# Substitutions in a nanobody modelled against heat shock protein 15

The starting design is a 121-residue nanobody (VHH) directed at heat shock protein 15 from Gammaproteobacteria. All structures and binding outcomes here are computed; none comes from an assay.

Target: MSNDQGVRLDRWLFAARFFKTRHLASEAAHRNHVVVNQQRAKPGKRVFTGDRVSLRKGPLTYDIEIIDLAEKRLAPARAAALYQEDDDSCERRRLRQAELQQQRNVGVAHGRPDKRQRRQLTKFRNL

Starting design: QVQLVESGGGLVQAGGSLRLSCAASGFAFIFIYARWYRQAPGKEREWVAAINLEKGRTYYADSVKGRFTISRDNAKNTVYLQMNSLKPEDTAVYYCNVEEKVPGGQYLAYWGQGTQVTVSA

The two are predicted to dock like this:
Amino acid sequence: MSNDQGVRLDRWLFAARFFKTRHLASEAAHRNHVVVNQQRAKPGKRVFTGDRVSLRKGPLTYDIEIIDLAEKRLAPARAAALYQEDDDSCERRRLRQAELQQQRNVGVAHGRPDKRQRRQLTKFRNL
Amino acid sequence: QVQLVESGGGLVQAGGSLRLSCAASGFAFIFIYARWYRQAPGKEREWVAAINLEKGRTYYADSVKGRFTISRDNAKNTVYLQMNSLKPEDTAVYYCNVEEKVPGGQYLAYWGQGTQVTVSA
């Protein structure tokens, strides 16, 4: 694909399967959840190979480099080939997911915990 | 805290070559990405080339492919743009942009003040 004209940010995010619909991708950009080359980006901003994208999706952040362009939604394996995530980004997401799961485990133990559950709750709080 | 200084611009005849440098100074943690942009009078700034400073992957605008080469010297915190087969339409102020990774998982971007490239017919 020629890099001359780029691809709309919302279409690229949809093609790369970061969002299930182009509308959701457009909304994420409107809500300033997507930054391109360290600047806020509107859904219609054209992106190119070599652009850096920081994307917030719920509590998780992805820092990626655009490797290739596409306008139409691709199958998962091909969509993953459109970008390269920073190694640090992957690790930060993994740690954040573990932290959130730990918080949910404390909430799931809601109610009158027995002695064993109280020790587990205390252990999670001390982490 | 980081300052970028572009150099190597000047006047050159069409078909000639220039090598631009972008040297980073000041305190920095890790530079991870660099780009060259250019802006001609009365026109919007346009992207020219980019390099992933950690992995070496390079990218070029279609208008410069095959003529320009971006490269790096990480030991000197310097990024280069080798410009060959220059054309009058390459006339512009050239700016470098560098991305630094700082502790805490954040990224900062820095801009140089620019260096003029003028290509005469």

Numbering is sequential along each chain, with no antibody scheme. The binder sits against the target's strands and adjoining loops. CDR1 lies over target Asn37, Gly50 and Arg52, CDR2 gathers around Glu65, and CDR3 reaches Gln38, Arg52, Asp63, Asp86 and Asp88. The framework meets the target's N-terminus. Each substitution is made in the binder and compared with the working design, the best obtained up to that point.

## p.Tyr59Gln

The binder is altered by p.Tyr59Gln, and its predicted grip is greatly loosened. In CDR2, Tyr59 packs against target Thr49, Gly50 and Glu65 and hydrogen-bonds to Glu65. The variant has no reliable pose, perhaps because glutamine, though able to hydrogen-bond, lacks the ring's broad surface.

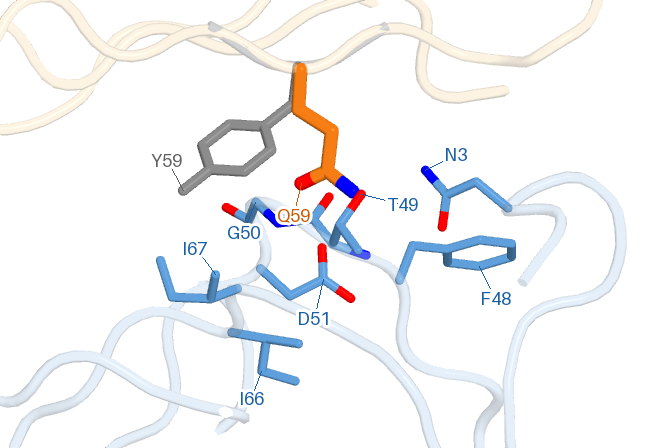
Overlay of p.Tyr59Gln on the working pose near target Thr49 and Gly50, with the old side chain gray, the new orange and target residues blue. The close-ups each come from a single predicted structure, whose polar contacts are dashed; some don't hold up in repeat predictions, and the text doesn't count them.

## p.Glu99Ile

The binder bearing p.Glu99Ile is predicted to engage the target far less tightly than the working design. Glu99, in CDR3, forms a salt bridge with target Arg52 and a hydrogen bond with Gln38. Isoleucine can supply neither, which may explain why no dependable complex emerges.

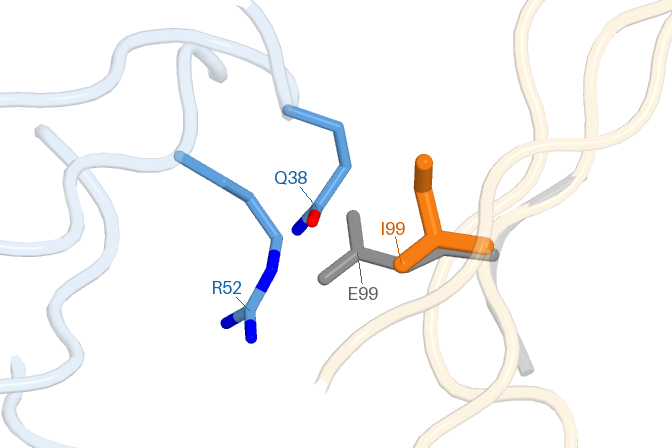
Overlay of p.Glu99Ile beside target Gln38 and Arg52.

## p.Tyr33Thr

For p.Tyr33Thr, the computed result is a large regression. Tyr33, in CDR1, rests on target Gly50, Arg52 and Glu65 and hydrogen-bonds to the Gly50 backbone. The variant's placement is uncertain; short, branched threonine probably cannot reach this surface.

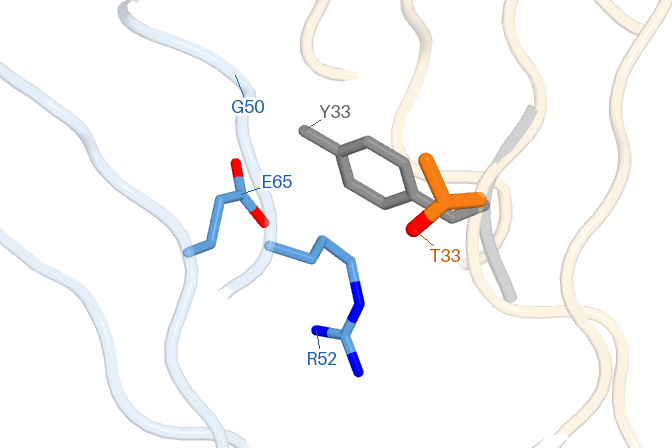
Overlay of p.Tyr33Thr with target Gly50, Arg52 and Glu65.

## p.Asn52Arg

The expectation is that p.Asn52Arg weakens binding severely. Binder Asn52, in CDR2, hydrogen-bonds to target Glu65. Arginine would complement that charge, yet no convincing pose results, suggesting that it is too long for this site.

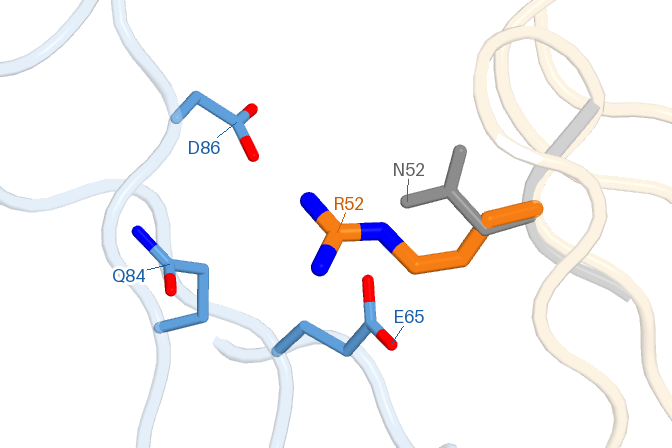
Overlay of p.Asn52Arg near target Glu65, Gln84 and Asp86.

## p.Tyr59Leu

Judged against the working design, the p.Tyr59Leu variant's modelled hold is much looser, and its pose is unresolved. Leucine is hydrophobic but offers neither a flat ring to target Thr49 and Gly50 nor a hydroxyl to Glu65. Hydrophobicity alone appears insufficient.

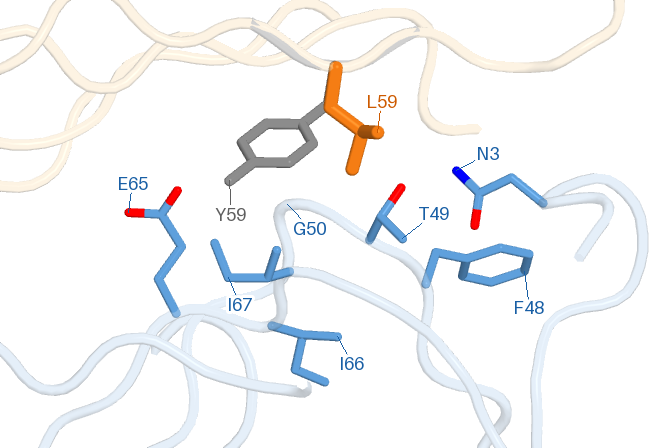
Overlay of p.Tyr59Leu near target Thr49, Gly50 and Glu65.

## p.Lys55Phe

The substitution p.Lys55Phe is predicted to reduce affinity sharply, leaving no trustworthy pose. Lys55, in CDR2, only grazes target Asp87. A positive charge may be useful near this acidic stretch, but so marginal a contact does not explain the size of the loss.

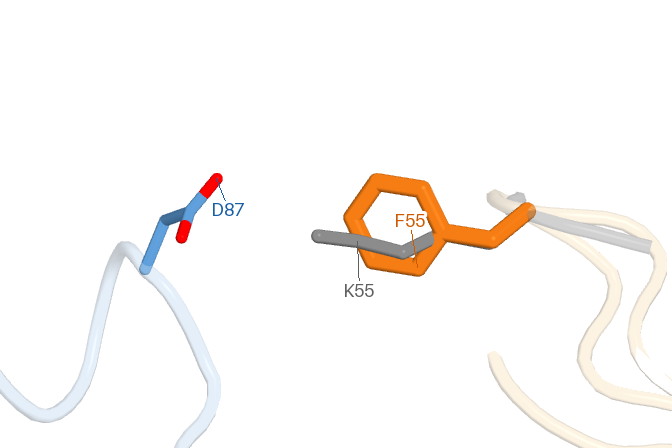
Overlay of p.Lys55Phe next to target Asp87.

## p.Arg35Asp

With p.Arg35Asp, the binder's computed grip slackens greatly. Arg35, in CDR1, packs against and hydrogen-bonds to target Asn37, while lying near the like-charged target Arg52. Aspartate would remove that repulsion, but the variant finds no settled position, plausibly because it loses arginine's reach and hydrogen-bond donors.

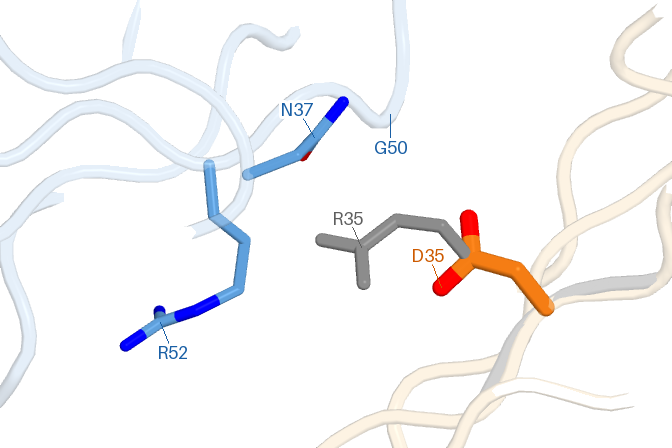
Overlay of p.Arg35Asp among target Asn37, Gly50 and Arg52.

## p.Glu99Lys

A binder carrying p.Glu99Lys is expected to engage far less tightly, and cannot be placed reliably. Lysine puts a positive charge where glutamate pairs with target Arg52. Together with the isoleucine result, this suggests that the position needs an acid.

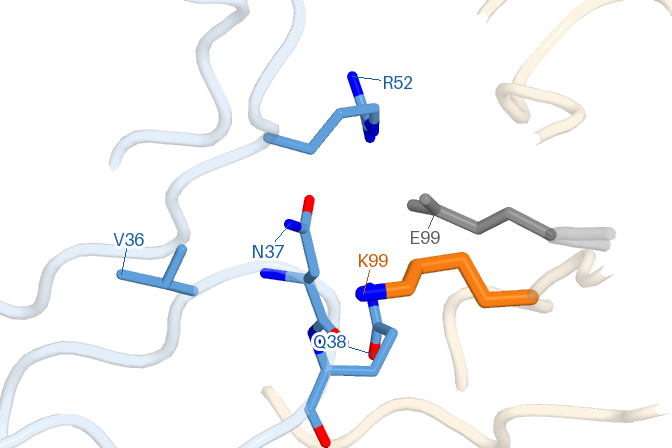
Overlay of p.Glu99Lys facing target Gln38 and Arg52.

## p.Tyr33Met

For p.Tyr33Met, the prediction is an improvement on the working design. Methionine still packs against target Gly50 and Arg52, without tyrosine's hydrogen bond or its Glu65 contact. Binder Arg35 now bonds to the Gly50 backbone and no longer crowds target Arg52, against which binder Ile32 now packs. Binder Asp62 loses its packing on target Asp4.

Methionine is longer than threonine and slimmer than tyrosine, so it probably covers the surface while letting its neighbours settle. The substitution is carried forward.

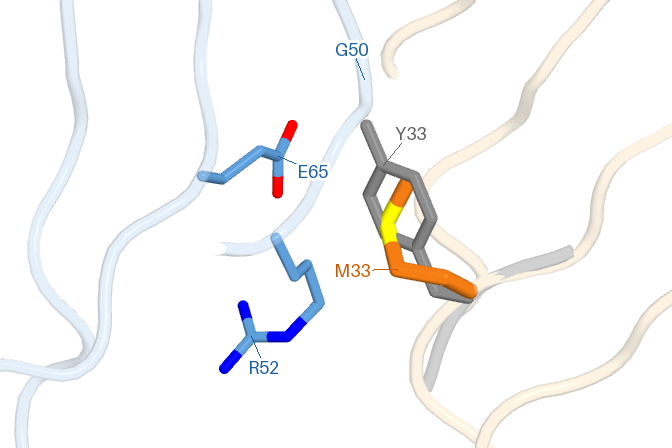
Position 33 in p.Tyr33Met, with the previous binder laid onto the new pose beside target Gly50, Arg52 and Glu65.

## p.Gly105Ala

The expected effect of p.Gly105Ala is much weaker binding. Gly105, in CDR3, makes only glancing contact with target Arg92, and the alanine variant has no dependable pose. The contacts do not explain why a methyl group costs so much.

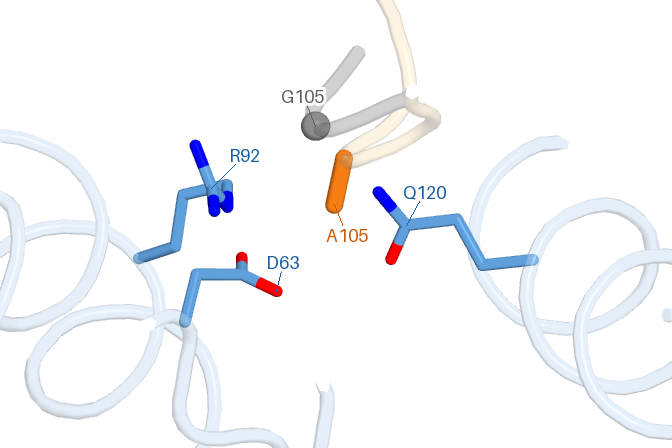
Overlay of p.Gly105Ala near target Asp63 and Arg92.

## p.Arg35Asn

Relative to the working design, the p.Arg35Asn variant's predicted hold is far looser, with its placement in doubt. Arg35 now links target Asn37 and the Gly50 backbone through hydrogen bonds. Asparagine can donate such bonds but, like aspartate, is presumably too short to span these partners.

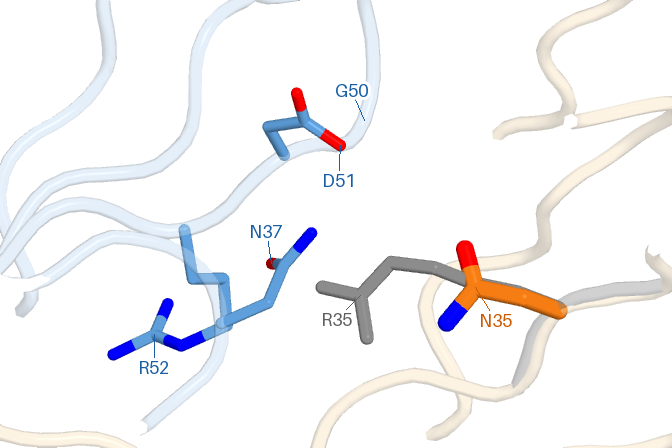
Overlay of p.Arg35Asn with target Asn37, Gly50 and Arg52.

## p.Tyr59Gln with Met33

On the Met33 background, p.Tyr59Gln is again predicted to reduce affinity steeply. Tyr59 here packs against target Ile67 as well as Thr49, Gly50 and Glu65, and retains its Glu65 hydrogen bond. Glutamine yields no credible pose, so the apparent need for the ring persists.

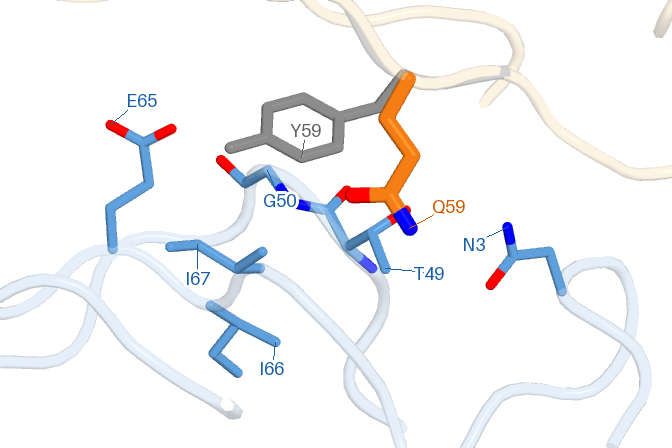
Overlay of p.Tyr59Gln near target Thr49, Gly50, Glu65 and Ile67.

## p.Gly104Thr

Altering the binder by p.Gly104Thr greatly loosens its modelled grip. Neither residue at this CDR3 position contacts the target steadily, yet the pose shifts. Binder Tyr37 gains a hydrogen bond to target Asp51, but binder Glu99 loses its bond to Gln38, and binder Arg57 and Tyr59 stop packing on Ile67 and Gly50, respectively. Glycine may permit a loop shape that threonine disfavors.

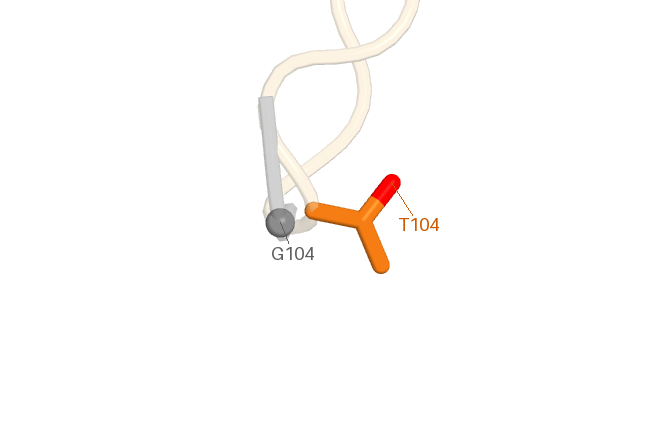
Position 104 in p.Gly104Thr, with the previous binder laid onto the new pose and no target residue close enough to draw.

## p.Asn52Asp

The binder bearing p.Asn52Asp is computed to engage much less tightly and has no clear pose. Aspartate matches asparagine in size but replaces the donor to target Glu65 with a like charge. With the arginine result, this points to a need for a compact, neutral donor.

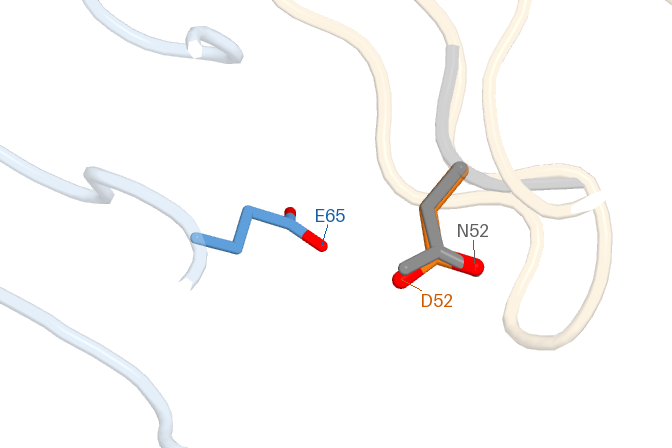
Overlay of p.Asn52Asp opposite target Glu65.

## p.Tyr59Ser

For p.Tyr59Ser, the modelled outcome is a large regression, without a reliable complex. Serine keeps a hydroxyl, but probably too far from target Glu65, and has little surface for Thr49, Gly50 or Ile67. The three replacements tried suggest that tyrosine's ring and hydroxyl work together.

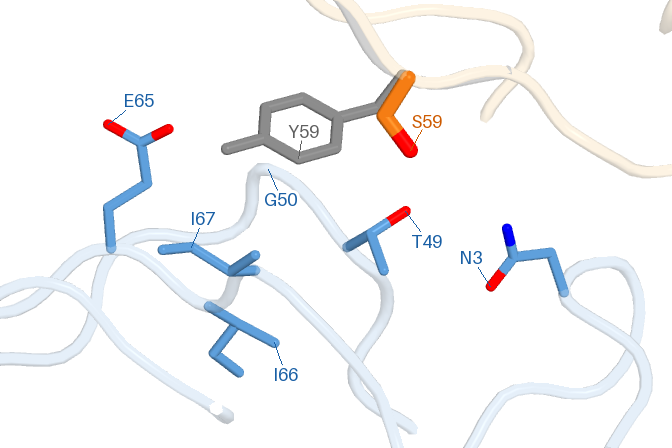
Overlay of p.Tyr59Ser near target Thr49, Gly50, Glu65 and Ile67.

## p.Gly105Arg

The expectation for p.Gly105Arg is stronger binding. Where glycine merely brushes target Arg92, arginine packs against Thr61, Asp63 and Arg92 and forms a salt bridge with Asp63. Binder Lys101 also gains a salt bridge to target Asp86.

These gains apparently outweigh the like charge of nearby target Arg92. Glycine is therefore not essential here, and alanine may simply be too short to earn compensating contacts. Arg105 joins Met33 in the working design.

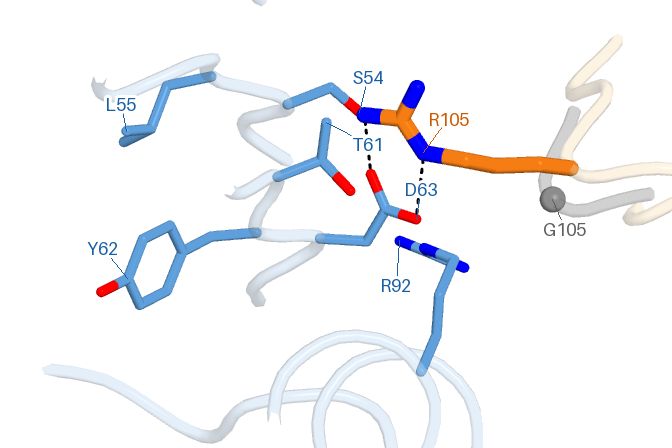
Close-up of p.Gly105Arg with target Thr61, Asp63 and Arg92.

## p.Ile32Thr

Judged against the working design, the p.Ile32Thr variant's predicted hold is neither appreciably firmer nor looser. Ile32, in CDR1, packs against target Arg52, which threonine scarcely reaches. Binder Tyr107 moves against that arginine, possibly offsetting the loss, while binder Met33, Glu99 and Arg105 lose packing on target Arg52, Gln38 and Asp63, respectively. Ile32 is retained.

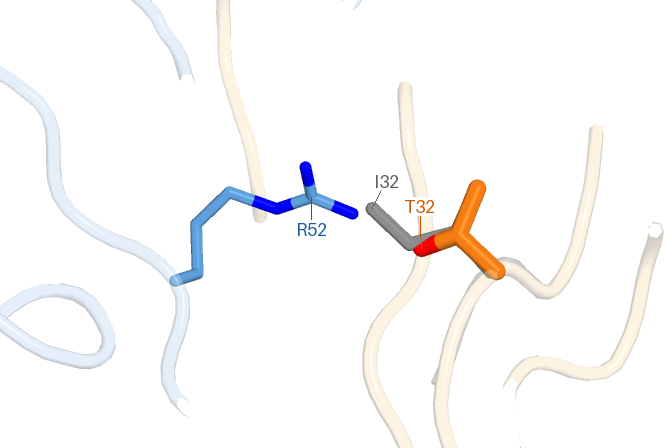
Close-up of p.Ile32Thr beside target Arg52.

## p.Ala109Gly

Compared with the working design, p.Ala109Gly is predicted to enhance affinity. Alanine and glycine at this CDR3 position both make only faint contact with target Gln38, so the contacts do not account for the gain. Added backbone freedom is one possibility. The substitution is kept.

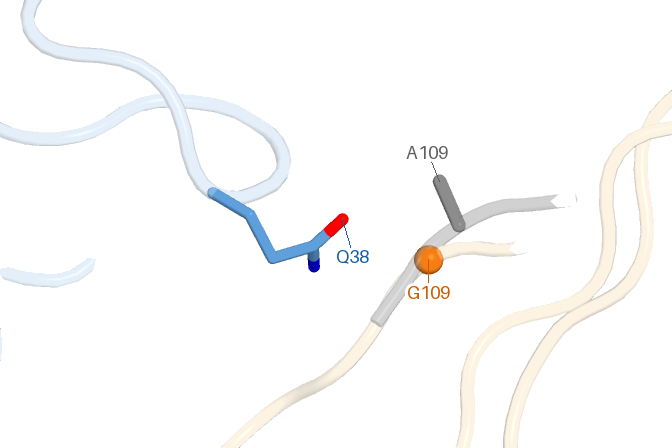
Close-up of p.Ala109Gly beside target Gln38.

## The p.Tyr33Met/p.Gly105Arg/p.Ala109Gly design

The best design overall combines these three substitutions. It is predicted to bind far better than the starting design, with a confidently modelled interface.

Final design: QVQLVESGGGLVQAGGSLRLSCAASGFAFIFIMARWYRQAPGKEREWVAAINLEKGRTYYADSVKGRFTISRDNAKNTVYLQMNSLKPEDTAVYYCNVEEKVPGRQYLGYWGQGTQVTVSA

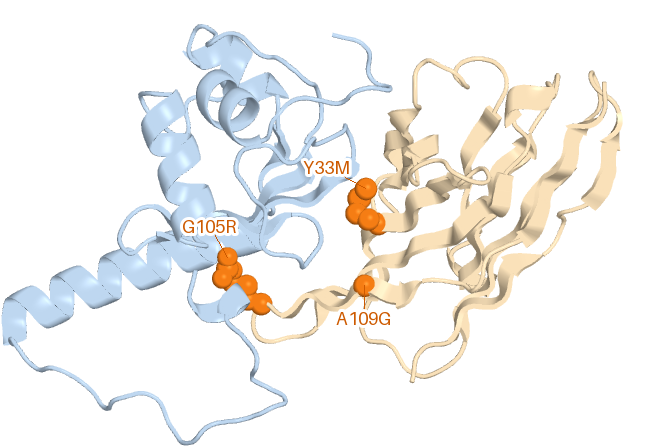
The final complex, with the target pale blue, the binder pale orange and side chains differing from the start as orange spheres.

## What the predictions favor for this target

Around target Gly50 and Glu65, the predictions favor a tyrosine at binder position 59, a compact neutral donor at 52 and a long, flexible hydrophobic side chain at 33. A long donor, Arg35, links target Asn37 to the Gly50 backbone.

Charge pairing appears to carry much of the rest: binder Glu99 meets target Arg52, and binder Arg105 meets Asp63. Binder Arg57 pairs with target Glu65 and Lys101 with Asp86 and Asp88, while the framework, including Trp47 and Asp62, contacts the target's N-terminus; these positions are untested. Glycine is preferred at binder positions 104 and 109, and position 32 tolerates isoleucine or threonine.

The predictions argue against short side chains at binder positions 33 and 35, losing the ring at 59 or the acid at 99, and placing either arginine or aspartate at 52. They also disfavor Phe55, Thr104 and Ala105, so positions with little target contact cannot be assumed free to vary.